A nanobody against a Nocardioides PASTA domain-containing protein

The nanobody covers a largely hydrophobic surface of a PASTA domain-containing protein from Nocardioides, where strand residues are flanked by a leucine-rich loop and a loop bearing an arginine. All structures and binding changes described here are computed predictions, not experimental observations.

Target sequence: GTLFRGDEVRLVVSKGPELVTVPAGLVRSGVADATERLEALGFKVTTERSELYLGLGFVASVSPGEGEQVRKGSTITLYLV

Starting nanobody, numbered sequentially rather than by an antibody scheme: QVQLQESGGGLVQPGGSLRLSCAASGTTIDDFLFGWYRQAPGKERELVASIAFYDRTKYAESVEGRFTISRDNVKNTLYLQMNSLKPEDTAMYYCRDYSSNSWGQGTQVTVSS

Backbone model:
Amino acid sequence: GTLFRGDEVRLVVSKGPELVTVPAGLVRSGVADATERLEALGFKVTTERSELYLGLGFVASVSPGEGEQVRKGSTITLYLV
Amino acid sequence: QVQLQESGGGLVQPGGSLRLSCAASGTTIDDFLFGWYRQAPGKERELVASIAFYDRTKYAESVEGRFTISRDNVKNTLYLQMNSLKPEDTAMYYCRDYSSNSWGQGTQVTVSS
């Protein structure tokens, strides 16, 4: 909660959405493994070819990024190399 | 902690050559995926060349046949050999380590007569 300076300040209980953290270790992993890990945490997963795409089937980057807090059930995009 | 430092930029005439270097610390240059990018004034940063494990490489169409990405694992250094340089190659050049999402500070290449 929050208090106002000089006056009585009331705590404001956040009603914001439940946030979850995008896990580490997705970059450099295989796309199937990364997808399974994310889906097990309740994320929706899409894949896109990065500008570096070579058909290797590995994750070059993730959006939202690793370590970011996002709404539960959000879509995570894996950019492939 | 990953650090990348580019060098080798400069002023060169059209048709000339330069070799850029990117010295890496806190990561190994042959680890996963590294790239060279460039950004000209008023333009978006664009991929120039990339190298993945097993020396798999990719080049932007505008530089293919003229530029070569390579690495020296002993010196832990990424290179960009730039031949047949054109004025449109003028830009700040950056290296990138994808594993850590780290960028170097950049080195300026200016191609002008």
């Amino acid at each position: 909660g929050t208090l106002f300076r000089g006056d009585e300040v009331r705590l404001v209980v956040s009603k914001g959405p439940e946030l979850v953290t995008v896990p580490a270790g997705l970059v450099r992993s295989g796309v199937a493994d990364a997808t399974e890990r994310l889906e097990a945490l309740g994320f929706k997963v899409t894949t896109e070819r990065s500008e570096l795409y070579l058909g290797l089937g590995f994750v070059a980057s993730v959006s939202p990024g690793e370590g970011e807090q996002v709404r539960k059930g959000s879509t995570i995009t894996l950019y492939l190399v | 902690q990953v650090q990348l430092q580019e060098s080798g930029g400069g002023l060169v005439q059209p048709g000339g050559s330069l070799r850029l270097s990117c010295a890496a610390s806190g990561t190994t240059i042959d680890d996963f995926l590294f790239g060279w990018y460039r950004q000209a004034p008023g333009k978006e940063r664009e991929l120039v060349a990339s190298i993945a494990f097993y020396d798999r490489t990719k080049y932007a169409e505008s530089v293919e046949g003229r530029f070569t990405i390579s690495r020296d694992n002993v010196k832990n250094t990424l290179y960009l050999q730039m031949n047949s340089l054109k004025p449109e190659d003028t830009a700040m050049y950056y290296c990138r380590d994808y594993s850590s999402n780290s960028w170097g500070q950049g080195t300026q290449v200016t191609v002008s007569s």

At the start, the binder's F32 in CDR1 lies against target V27, R28, F58, V59, A60 and V81, while CDR2 and part of the framework meet the target loop from E51 to L56.

Step 1 is R56→H in CDR2, where the arginine hydrogen-bonds to the backbone of target L54. The predicted consequence for complex formation is essentially no difference, and the starting design remains the running best. Histidine rests against target L56 instead, which may offset the lost bond.

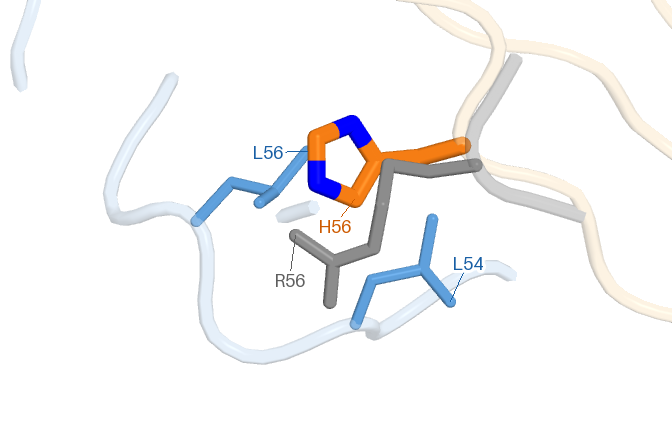
R56→H near target L54 and L56, with the old side chain gray, the new one orange and target residues blue. In every panel, a dashed line is a polar contact in that particular model; the text follows the consensus of the predictions, so the two can differ.

Step 2 is S50→Q in CDR2, where the serine only grazes target L52. Our model estimates that this greatly boosts binding, and the mutation is kept. Glutamine lies against target L52 and hydrogen-bonds to its backbone. Its longer reach apparently outweighs losses elsewhere: binder L33 and Y98 leave target L52, and binder Y37 loses its hydrogen bond to target E51.

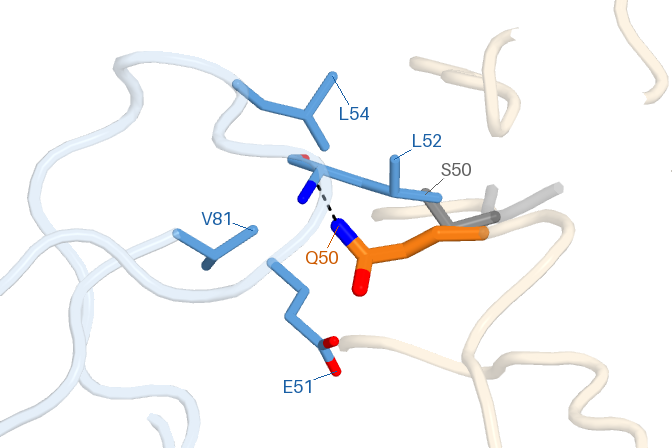
S50→Q with target E51, L52, L54 and V81.

Step 3, D31→V in CDR1, replaces an aspartate that forms a salt bridge with target R28. So edited, the binder is expected to bind less strongly, and the mutation is dropped. Valine hardly reaches R28, and binder F32 loses contact with target V59. The charge pair is probably given up for nothing in return.

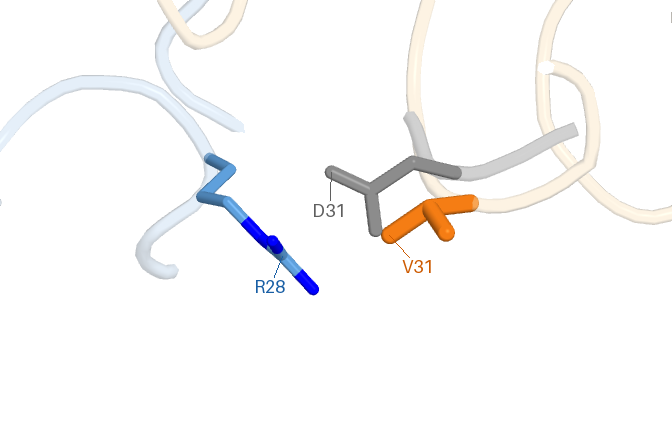
D31→V beside target R28.

Step 4 is D31→T + L33→Q + A52→L + S99→K. In CDR1, D31 pairs with target R28 and L33 contacts target V81. A52 in CDR2 brushes target L54 and L56, and S99 in CDR3 brushes target V27 and R28. Predicted affinity is lower than that of the running best, which stays. The binder adopts a different pose: T31 and Q33 bond to the backbone of target G55 and G57 respectively, Q33 contacts target V31 and A32, and K99 makes a backbone hydrogen bond with target T47. No one mutation can be blamed.

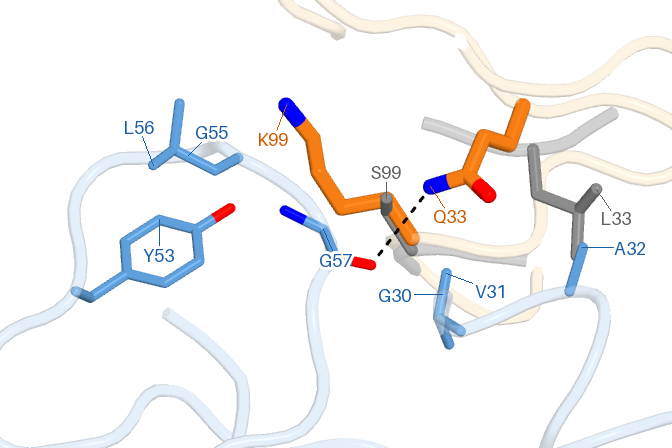
L33→Q and S99→K in an overlay, with target residues including V31, A32, G55 and G57.

Step 5 is D31→S + D55→G + S99→L. D31 has its salt bridge, D55 in CDR2 has no lasting contact, and S99 skims target V27 and R28. The computed effect on complex formation is a gain, and all three mutations carry forward. L99 now packs against target V27 and R28, and S31 makes a backbone hydrogen bond with R28, although binder F53 loses target L56. Leucine plausibly covers nonpolar surface on the valine and the arginine's stem.

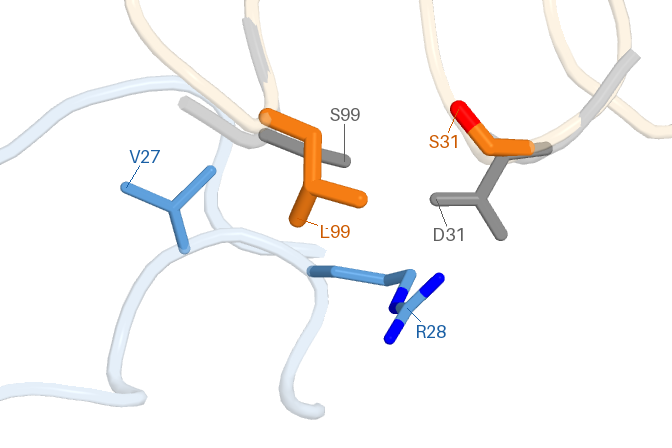
S99→L and D31→S with target V27 and R28.

Step 6, L99→S, reverts the residue lying against target V27 and R28. Our model estimates sharply diminished binding, so leucine stays. Serine again scarcely reaches either residue, which suggests that leucine's packing drove the previous gain.

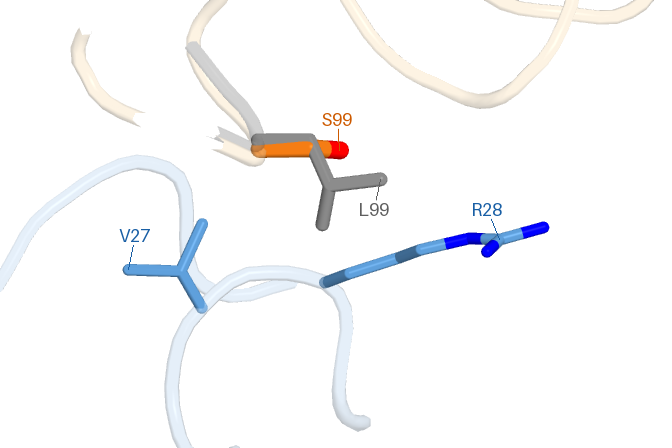
L99→S beside target V27 and R28.

Step 7 is F32→V + Y54→H + T57→V + L99→T. F32 occupies the patch around target F58, and L99 covers target V27 and R28. In CDR2, Y54 has no stable contact and T57 grazes target L54. With these mutations the binder is expected to bind far less strongly, and none is kept. The model cannot place it reliably. Shrinking two packing residues is a plausible cause, though neither change is isolated.

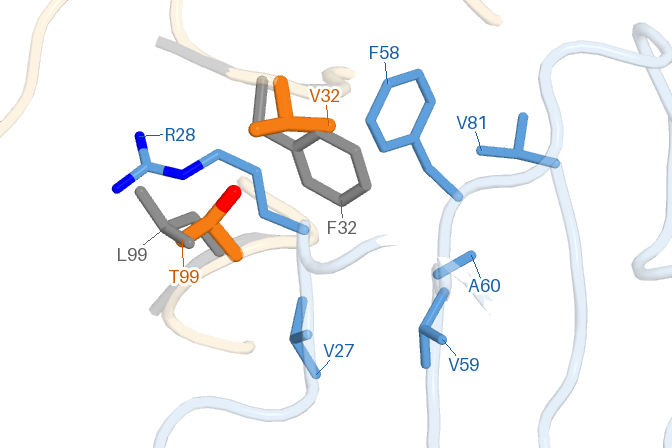
F32→V and L99→T overlaid on the earlier pose, with target V27, R28, F58, V59, A60 and V81.

Step 8 is S31→E + F32→Y + F53→W. S31 bonds with target R28, F32 sits in its patch, and F53 in CDR2 leans on target F58. The variant's predicted affinity is far below that of the running best, and it is discarded. No dependable pose emerges, so crowding by the larger rings is only a guess.

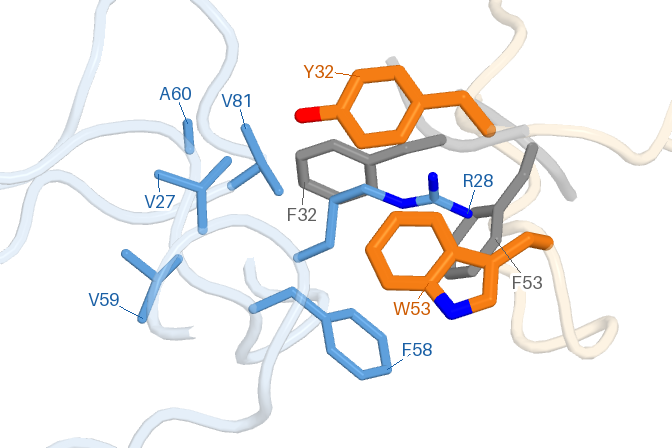
F32→Y and F53→W with target V27, R28, F58, V59, A60 and V81.

Step 9 is S31→A + L33→M + K58→L. S31 bonds with target R28 and L33 contacts target V81, while K58 in CDR2 lies along target L52 and L54 and hydrogen-bonds to the backbone of target Y53. The modelled consequence is a large loss of binding, and the running best stands. The pose is too uncertain for contacts to identify a cause.

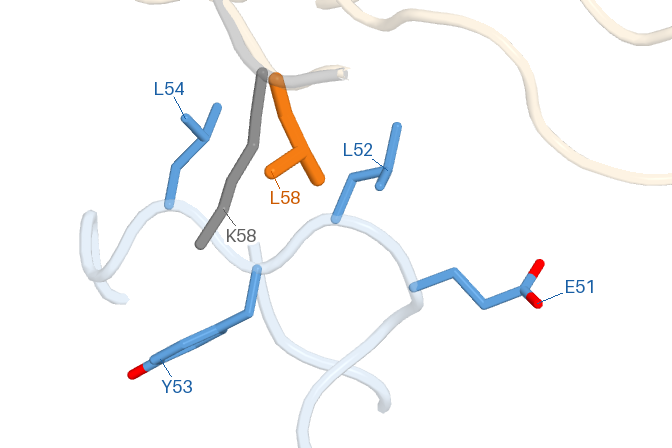
K58→L overlaid on the earlier pose, with target E51, L52, Y53 and L54.

Step 10 applies K58→L alone, at the lysine spanning target L52 to L54. Our model estimates much weaker binding, again without a reliable pose, and lysine stays. This mutation could by itself account for step 9. Leucine is nonpolar like the lysine stem, but its side chain cannot donate a hydrogen bond, which probably matters here.

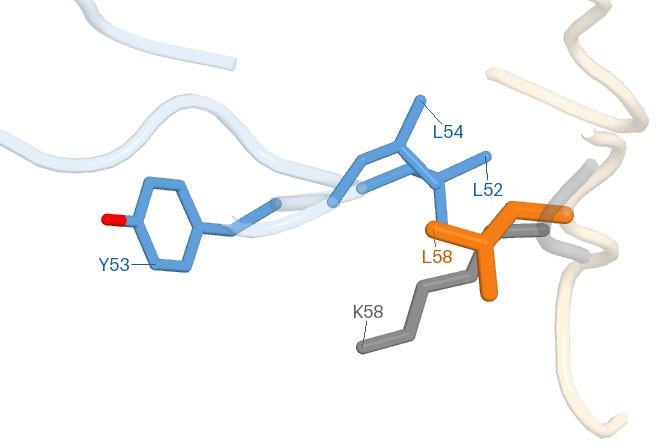
K58→L beside target L52, Y53 and L54.

Step 11, L33→G, removes the side chain touching target V81. The edited binder is expected to bind far less strongly and is set aside. Its position on the target is unresolved, but glycine may both leave a gap and loosen CDR1 next to F32.

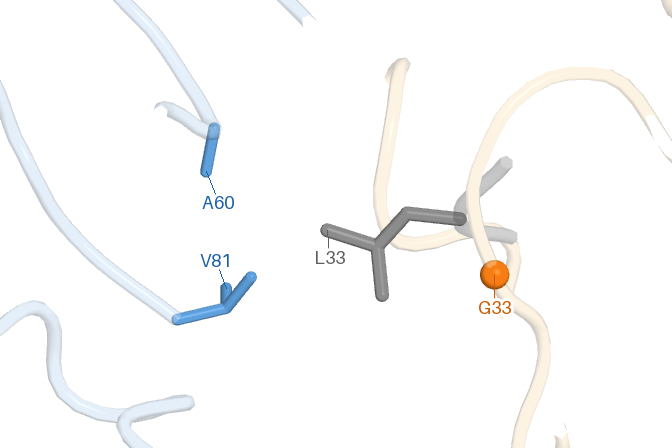
L33→G with target A60 and V81.

Step 12 is Y54→I + R56→Y + Y98→I. Y54 has no regular partner, R56 touches target L54 and bonds to its backbone, and Y98 in CDR3 rests on target A60. Computed affinity is lower than that of the running best, so nothing carries forward. I54 and Y56 both contact target L56, and I98 still meets target A60. These contacts do not clearly explain the loss.

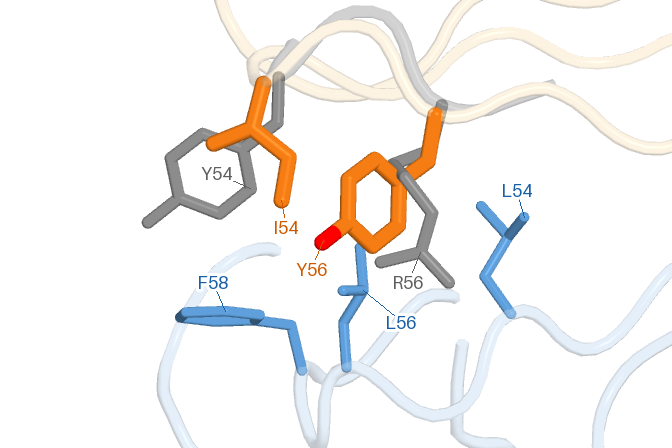
R56→Y and Y54→I with target L54, L56 and F58.

Step 13, T28→I + Y54→N + R56→K + Y98→W, changes the same three residues plus T28 in CDR1, which has no persistent target contact. The predicted result for complex formation is a gain, making this the running best. I28 remains without a steady partner, N54 grazes target L56, K56 packs against that leucine, and W98 rests on target A60. The broader tryptophan ring may cover A60 better, but no mutation can be credited individually.

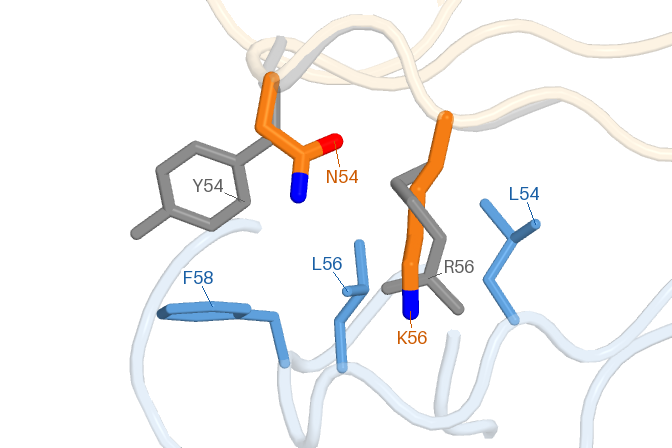
R56→K and Y54→N with target L54, L56 and F58.

Step 14 is S31→T + F32→M + F53→G, at residues that meet target R28, the hydrophobic patch and target F58 respectively. Our model estimates greatly diminished binding, and the variant is dropped. There is no trustworthy pose, though removing both rings from around target F58 is a likely cost.

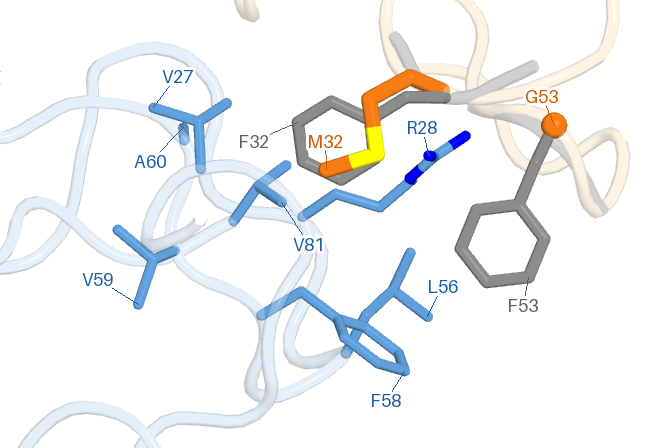
F32→M and F53→G overlaid on the earlier pose, with target residues including V27, L56, F58 and V81.

Step 15, K58→T, returns to the lysine that contacts target L52 and L54 and the Y53 backbone. With threonine the binder is expected to bind less strongly, so lysine is retained. T58 keeps both leucine contacts and bonds to the backbone of target L52 instead. Keeping a hydrogen bond may explain why it fares less badly than leucine did.

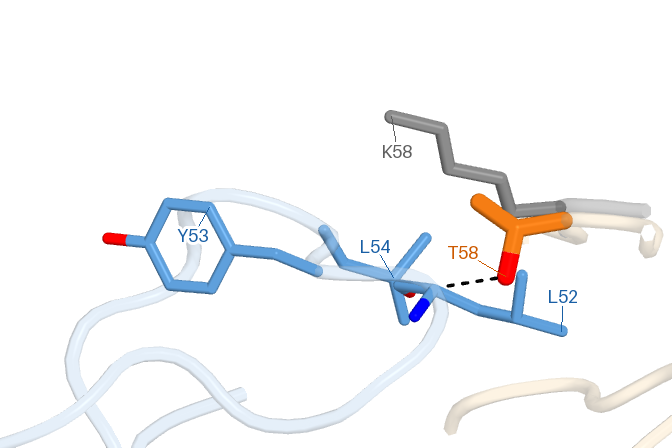
K58→T beside target L52, Y53 and L54.

Step 16 is S31→N + F32→W + T57→L. S31 bonds with target R28, F32 fills its patch, and T57 brushes target L54. Predicted affinity is far lower than that of the running best, which is unchanged. The model settles on no pose with confidence; tryptophan may be too large for the patch, but it is not tested alone.

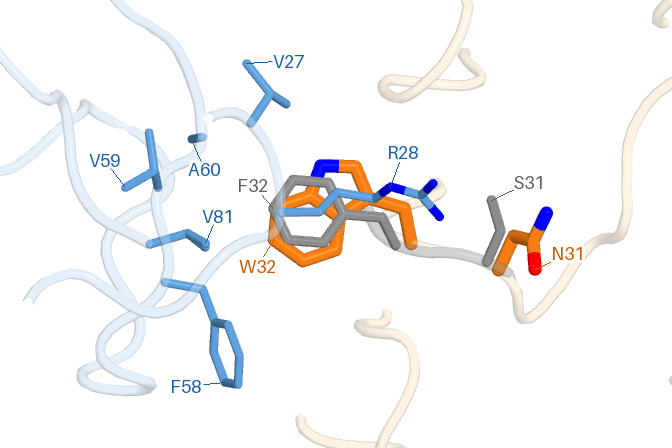
F32→W and S31→N with target V27, R28, F58, V59, A60 and V81.

Step 17 is Q50→V + A52→W + F53→L + K56→S, all in CDR2. Q50, F53 and K56 lie against target L52, F58 and L56 respectively, and A52 skims target L54 and L56. The computed consequence is a large loss of binding, and the mutations are rejected. Without a reliable pose, contacts cannot say which is responsible.

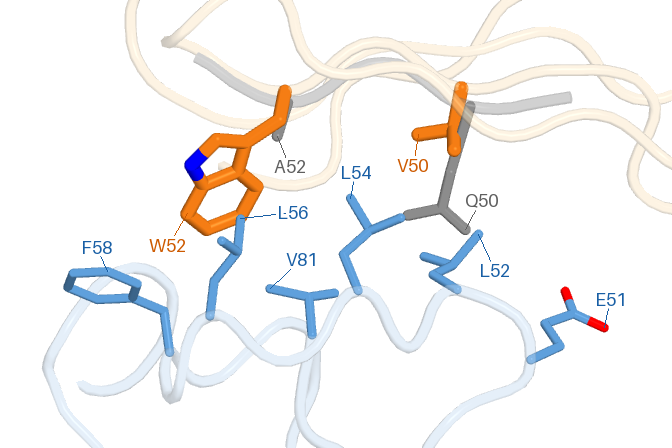
A52→W and Q50→V with target residues including L52, L54, L56 and F58.

The best design overall comes from step 13 and carries T28→I + D31→S + S50→Q + Y54→N + D55→G + R56→K + Y98→W + S99→L. It is predicted to bind far better than the start, with a confidently modelled interface.

Final sequence: QVQLQESGGGLVQPGGSLRLSCAASGTIIDSFLFGWYRQAPGKERELVAQIAFNGKTKYAESVEGRFTISRDNVKNTLYLQMNSLKPEDTAMYYCRDWLSNSWGQGTQVTVSS

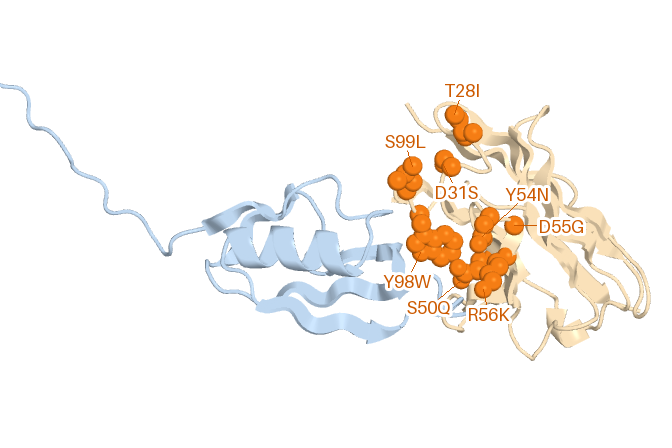
The whole final complex, with the target pale blue, the binder pale orange and side chains that differ from the start as orange spheres.

Against this target, the predictions favor nonpolar cover of the strands and the arginine-bearing loop: binder F32 in the central patch, L33 on target V81, F53 on target F58, W98 on target A60 and L99 against target R28. Along the leucine-rich loop, they favor long side chains that can both pack and hydrogen-bond to backbone, namely binder Q50 and K58, although Q50 retains only its packing in the final model. Single mutations support the choices at binder positions 33, 50, 58 and 99, while position 56 appears more tolerant.

The predictions disfavor valine at binder position 31, glycine at 33, leucine or threonine at 58, and serine at 50 or 99. Every variant replacing F32 or F53 also fares far worse, so both rings seem worth keeping, though neither is ever changed alone.